Minibinder design against an AbiEii/AbiGii toxin family protein

The target was a nucleotidyl transferase AbiEii/AbiGii toxin family protein from Actinomycetes.

Target sequence: MQAAEKLHAYSRTYEGGRVSSRAKDLVDLALIAHLFTLDADQLRRAIEDEFAARATHKKPQHLPPSPEQWREPFGQLAAAVGLDRDLDVGRGAAAAMFDPILKHQIQAGTWSPETQQWTNITTS

Starting binder: SSAARRILRRAIRELAEILRRARGRGDEDFTRRLRAAAVRILAQYDIDNREDALELRSAMTDLIEEYLERRRRRR

Predicted starting complex, target first:
């Protein structure tokens, strides 16, 4: 599942950490939040499977923060693909989708890319 | 579909050519040309398959990121 793979890439810690590479990973998560209808149970399972199969780092308990140094490269990448240039808007979209799953706040539901909300939810 | 996949591959090649030809020129020109190409490709092919739309846009961000990294390394 592409969403799980992109979360895994975004959450990875690099020893020399290149800033623009990390900003690109957030753009991909924001794109998924705007393009995909997702099932909460399917997303949770895919994330668990991805981090088990590629155990380079632990599954995060929330979407890791986006450092301020990403602001310029994120703005350039996001604008090119039709997203809001504001880093905080992009991170907010990705977090709205992933955090309820990572924090175990919902058990079931459907992500709506149109409304940017989990719908038909069952809380945990 | 195989037709949609063929279109996507052609689109990615066109975007990669923009990166190759942008060496040493301004970031604004590169971004403008890439955005214009992406708009044209999305409109021309009516890409409504969500996976292909993600793949195209993700490939675009890969190419832009490579360009920006080349610029940063030059200092």
């Amino acid at each position: 599942m592409q969403a799980a793979e992109k979360l895994h890439a975004y959450s990875r810690t690099y020893e020399g950490g290149r800033v623009s590479s990390r900003a690109k990973d957030l753009v991909d998560l924001a794109l998924i939040a705007h393009l995909f209808t997702l099932d909460a149970d399917q997303l949770r399972r895919a994330i668990e499977d991805e981090f088990a199969a590629r155990a380079t780092h632990k599954k995060p308990q929330h979407l890791p923060p986006s450092p301020e140094q990403w602001r310029e490269p994120f703005g350039q990448l996001a604008a090119a693909v039709g997203l809001d240039r504001d880093l905080d808007v992009g991170r907010g979209a990705a977090a709205a989708m992933f955090d309820p799953i990572l924090k175990h706040q919902i058990q079931a539901g459907t992500w709506s890319p149109e409304t940017q909300q989990w719908t038909n939810i069952t809380t945990s | 579909s195989s037709a949609a996949r063929r279109i996507l591959r052609r689109a990615i090649r066109e975007l990669a050519e923009i990166l190759r030809r942008a060496r040493g020129r301004g970031d604004e020109d590169f971004t403008r040309r890439l955005r214009a190409a992406a708009v044209r490709i999305l409109a021309q092919y009516d890409i409504d398959n969500r996976e292909d739309a993600l793949e195209l846009r993700s490939a675009m961000t890969d190419l832009i990121e490579e360009y920006l990294e080349r610029r940063r390394r030059r200092r």

All structures and binding effects here were a model's predictions, and none was measured.

The binder was altered by R50P+M60V, which tightened its predicted grip on the target. At the start of helix 3, R50 had rested on target F36, whereas P50 reached both L35 and F36, and binder A53 also met target L35. V60 kept the methionine's contact with target V81. A compact, nonpolar proline probably suited this greasy patch, although neither mutation was tried alone. Both were carried forward.

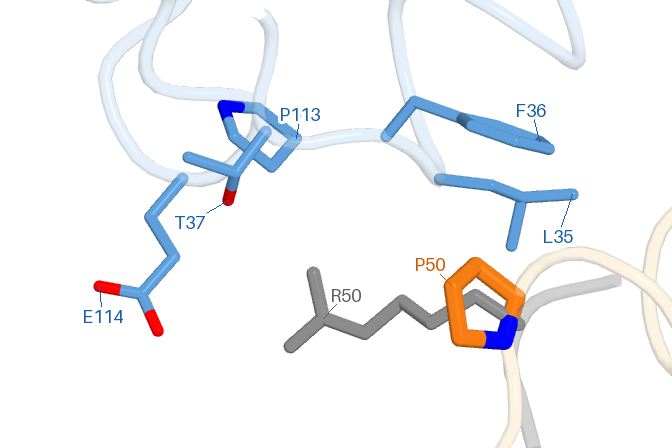
R50P near target L35 and F36, with the old side chain gray, the new one orange and target residues blue. These views use one predicted model apiece and draw its polar contacts as dashes; a bond that most other predictions lack is treated as absent in the text.

The I18V+D27L+R57Y change greatly helped predicted binding. In helix 2, D27 had made no lasting contact, but L27 lay against target Q76, and binder T31 gained target A79 and A80. Y57 in helix 3 covered target L31 and V81 as the arginine had, plausibly offering these hydrophobic residues a better partner in its uncharged ring. Position 18 in helix 1 stayed off the interface. This mutant became the best design so far.

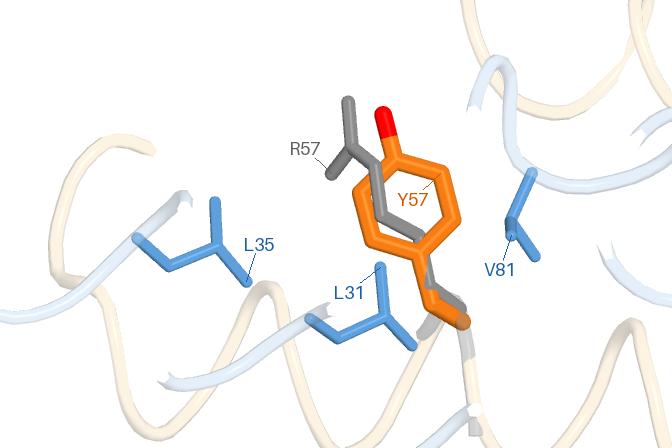
R57Y beside target L31, L35 and V81.

In mutant L27D+L54N+E65A+L68M, predicted binding was sharply diminished, and the mutant was dropped. The model could not place the binder reliably, so the new contacts were unknown. L54 in helix 3 had nestled among target Q2, L31, I32 and F36, a largely nonpolar site where asparagine was a likely misfit. Losing binder L27 from target Q76 may also have mattered.

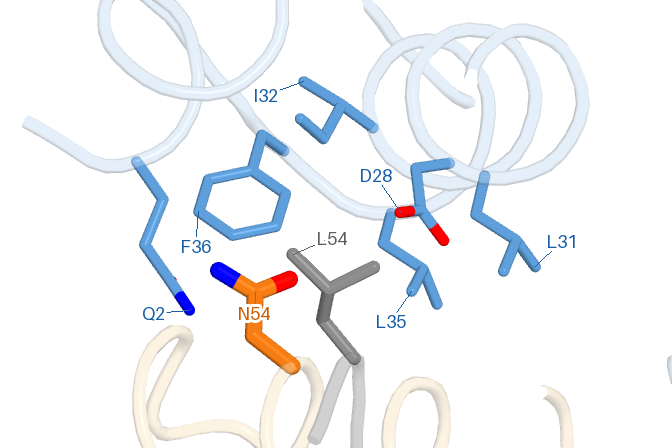
L54N laid onto the earlier design's pose, near target L31, I32, L35 and F36.

L54F+E65V, compared with the best design so far, produced much looser predicted binding. F54 kept the leucine's partners and added target K6, D28 and L35. Further along helix 3, E65 had lain against target K24, while V65 also touched S20, S21 and L77. Binder T31 lost target A79 and binder E51 lost target Q2, but the generally broader contacts did not explain so large a decline. The pair was set aside.

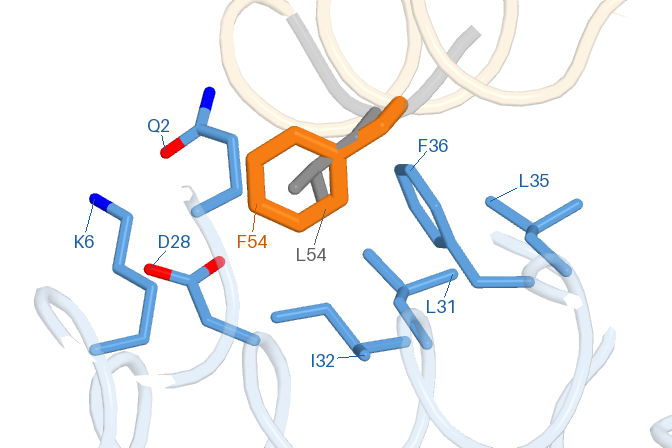
L54F among target Q2, K6, D28, L31, I32, L35 and F36.

With R35H+Y57K+E65A, the binder was expected to bind far less tightly, and none of these was kept. In helix 2, R35 had spanned target A80 and G82, but H35 reached only A80. K57 hydrogen-bonded to the backbone of target V81, yet brought a charge back beside L31 and V81. A65 touched target S20 instead of K24, and binder T61 lost its hydrogen bond to that lysine. Any of these could have contributed.

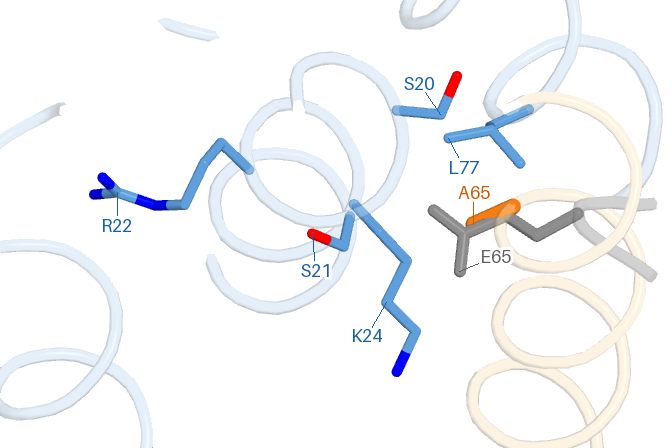
E65A near target S20, S21, K24 and L77.

The binder was altered by L19A+L54F, leaving its modelled grip about as it was. Position 19 in helix 1 had no steady contact before or after. F54 again extended the leucine's reach to target K6, D28 and L35, and binder E55 replaced E51 as a partner of target Q2. The site apparently had room for the ring, suggesting that L54F alone had not caused the earlier decline. The best design so far was unchanged.

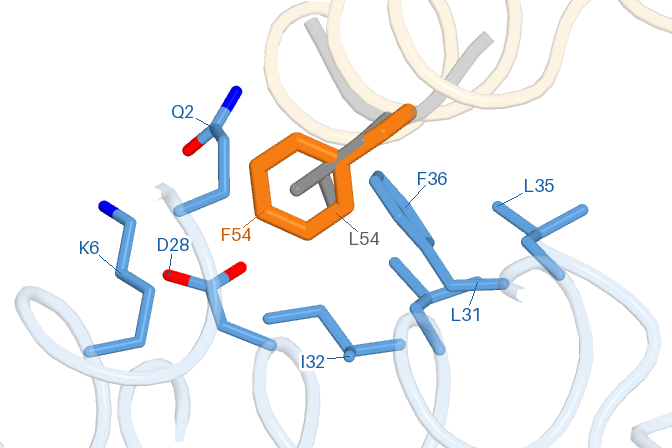
L54F with target K6, D28, L31, I32, L35 and F36.

The T31I+E65R change badly hurt predicted binding and was rejected. The binder shifted on the target, and I31 met target L35 rather than A79 and A80, where the threonine had sat in helix 2. R65 touched target V81 and put a positive charge close to K24, the glutamate's former partner. Repulsion there may have helped displace the binder, which also lost the contacts of its L27 with target Q76 and its R35 with target A80.

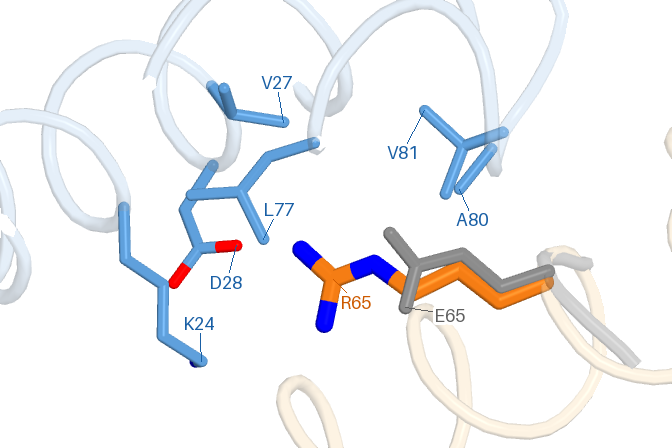
E65R, with the old binder laid onto the new pose, near target K24, L77 and V81.

Mutant E51R+Y57K showed diminished binding in the model and was discarded. E51, early in helix 3, had leaned on target Q2 and F36, which R51 only grazed. K57 kept the tyrosine's partners, target L31 and V81, and again bonded to the V81 backbone. That bond possibly failed to repay the loss of a ring on a hydrophobic surface, though the arginine could have shared the blame.

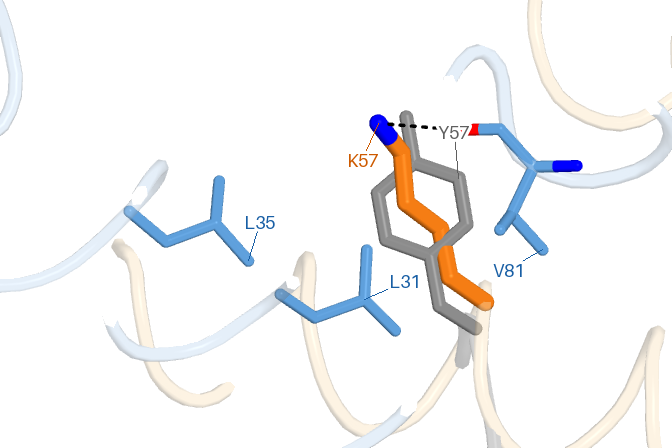
Y57K beside target L31, L35 and V81.

R35N+Y57F+I64V, set against the best design so far, gave roughly equivalent predicted binding. N35 gave up target G82 but hydrogen-bonded to the backbone of A80. F57 covered target L31 and V81 like the tyrosine, suggesting that the ring mattered more than the hydroxyl. In helix 3, V64 kept target L77 but lost the isoleucine's contact with A80. The mutations were not adopted.

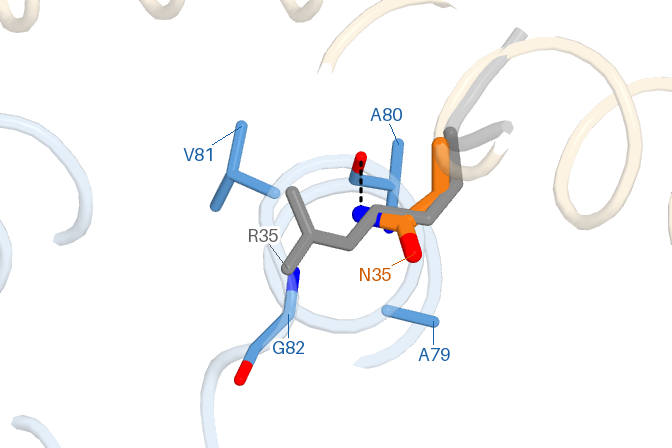
R35N near target A79, A80, V81 and G82.

With R35Y+E51K+L54W+I64A, the binder was expected to bind much less tightly, and the mutant was abandoned. No trustworthy arrangement of the complex emerged. Tryptophan may have been too bulky for the site by target L31, I32 and F36, and alanine too short to replace I64 against target L77 and A80. The former contacts of R35 with target A80 and G82, and of E51 with target Q2 and F36, were also at stake.

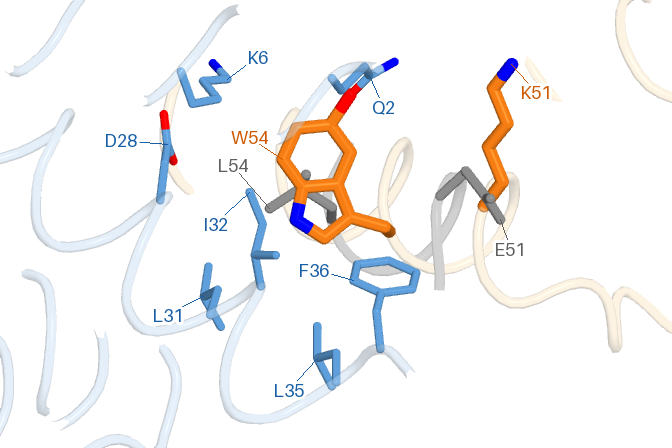
L54W and E51K near target Q2, L31, I32 and F36.

The binder was altered by L34M+L54F+I64V+E65V, and its computed grip tightened. F54 again added target K6, D28 and L35 to the leucine's partners. V64 traded target A80 for Q76 while keeping L77, and V65 touched target S20 as well as K24. M34 in helix 2 only brushed target A80, where the leucine had made no steady contact, but binder E28 and T31 both gained hydrogen bonds to target Q76. Since L54F+E65V had fared badly, L34M, I64V or both made the difference, perhaps by letting helix 2 settle against the target. All four were carried forward.

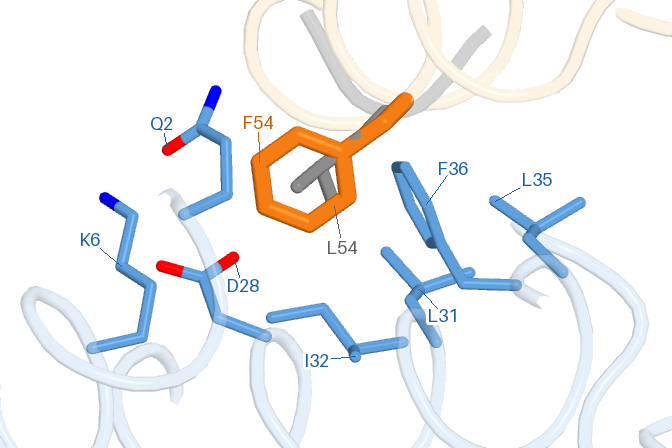
L54F surrounded by target Q2, K6, D28, L31, I32, L35 and F36.

The M34L+V65D+L68V+E69R change hurt predicted binding and was not retained. D65 formed a salt bridge with target R18 and a hydrogen bond with S20, but lost the valine's contact with K24. Late in helix 3, V68 merely skimmed target Q76, whereas L68 had reached S20 and P73, and R69 faced target R18 with a like charge in place of the glutamate. L34 lost the methionine's slight touch on target A80, and both of helix 2's hydrogen bonds to target Q76 vanished. These losses seemingly outweighed the new bonds.

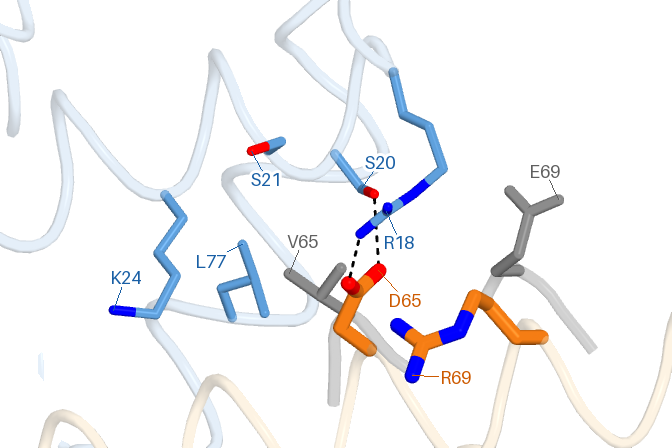
V65D and E69R near target R18, S20 and K24.

In mutant E28H+T31Q+S58E+T61D, expected binding was greatly diminished, so it was dropped. The binder's position was too uncertain to assign contacts. E28 and T31 had hydrogen-bonded to target Q76, with E28 also forming a salt bridge to R85. In helix 3, T61 had bonded to target K24 and rested on L77, and S58 had lightly touched K24 and D28. Disturbing these bonds while adding acids near target D28 was a plausible cause.

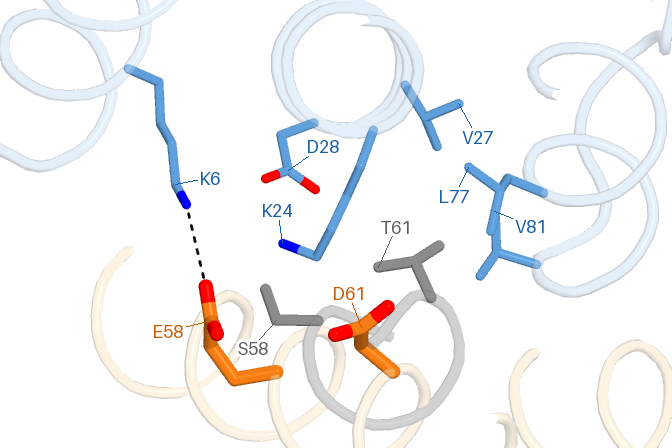
T61D and S58E near target K24, D28 and L77.

T31S+F54Y+Y57W+S58E, relative to the best design so far, produced far looser modelled binding and was rejected. S31 kept target A80 but lost Q76 and A79. Y54 lost the phenylalanine's contacts with target K6 and D28, while the larger W57 had the same partners as the tyrosine, target L31 and V81. E58 formed salt bridges with target K6 and K24, but sat close to the negative D28, which may have offset them.

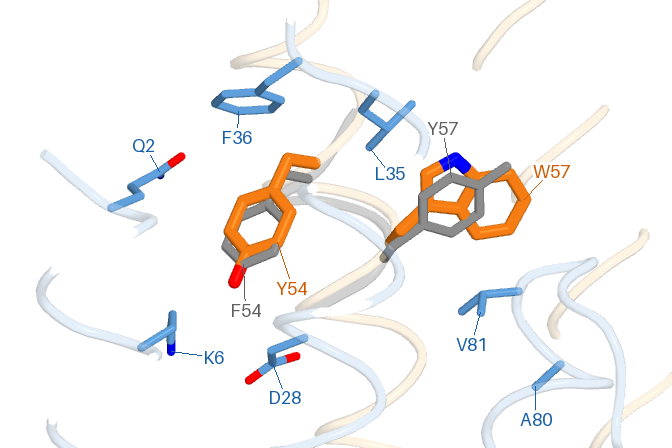
F54Y and Y57W near target K6, D28, L35, F36 and V81.

With E28D+A38Y+F54L+E69R, the binder was expected to bind much less tightly, and the mutations were discarded. D28, presumably too short, lost the glutamate's bonds to target Q76 and R85. In helix 2, Y38 bonded to the backbone of target A80, which the alanine had hardly touched, and met V81, but binder R35 lost target V81 and G82, perhaps through crowding. L54 no longer reached target K6 and D28, and R69 again brought a like charge to target R18.

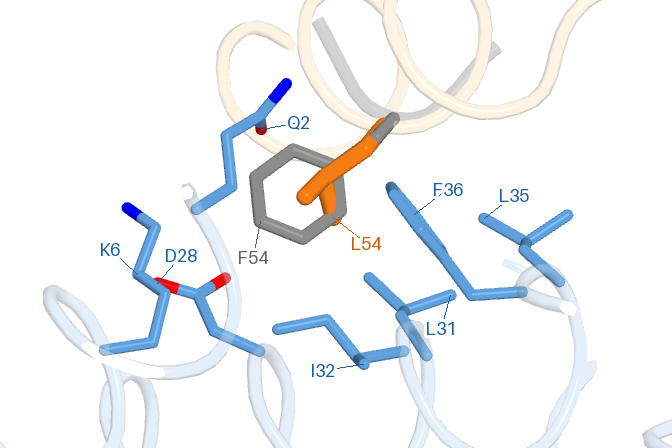
F54L among target K6, D28, L31, I32, L35 and F36.

The binder was altered by R35N+Q44K+A53L+Y57Q, which markedly loosened its predicted grip. N35 bonded to the backbone of target A80 but lost V81 and G82. Position 44 in helix 2 stayed off the interface, and L53 met target L35 as the alanine had. Q57 still touched target L31 and V81, but with a polar amide. R35N had been tolerated in an earlier combination, so the lost ring or the bulkier L53 seemed the likelier cause. This mutant was also dropped.

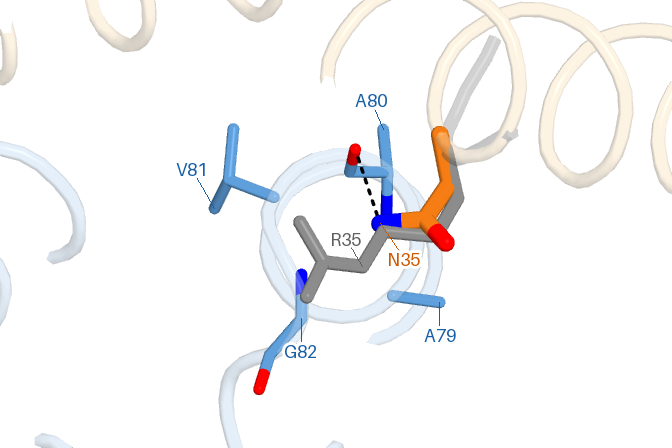
R35N beside target A80, V81 and G82.

The best design overall carried I18V+D27L+L34M+R50P+L54F+R57Y+M60V+I64V+E65V. It had a confidently modelled interface and was predicted to bind far better than the starting binder.

Final binder: SSAARRILRRAIRELAEVLRRARGRGLEDFTRRMRAAAVRILAQYDIDNPEDAFELYSAVTDLVVEYLERRRRRR

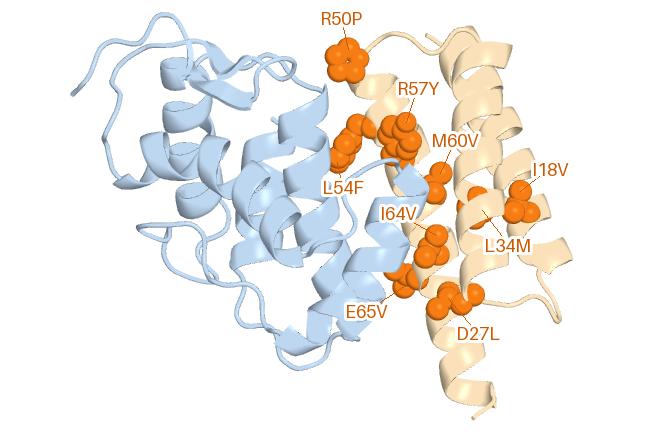
The final complex, with the target pale blue, the binder pale orange and side chains that differ from the start as orange spheres.

The predictions favored a nonpolar face on binder helix 3: proline at 50 against target L35 and F36, phenylalanine or leucine at 54 by target L31, I32 and F36, tyrosine or phenylalanine at 57 over target L31 and V81, and valines at 60 and 64 against target V81 and L77. Around this face, they favored binder L27, E28 and T31 at target Q76, binder T61 and D62 at target K24, and binder E69 facing target R18. Valine at 65 was favored only in company with M34 and V64.

The predictions disfavored mutants with asparagine, tyrosine or tryptophan at binder position 54, lysine, glutamine or tryptophan at 57, glutamate at 58 near target D28, or arginine at 65 or 69 near target K24 and R18. Because mutations came in groups, these preferences were inferences, and extra contacts or salt bridges did not by themselves ensure better predicted binding.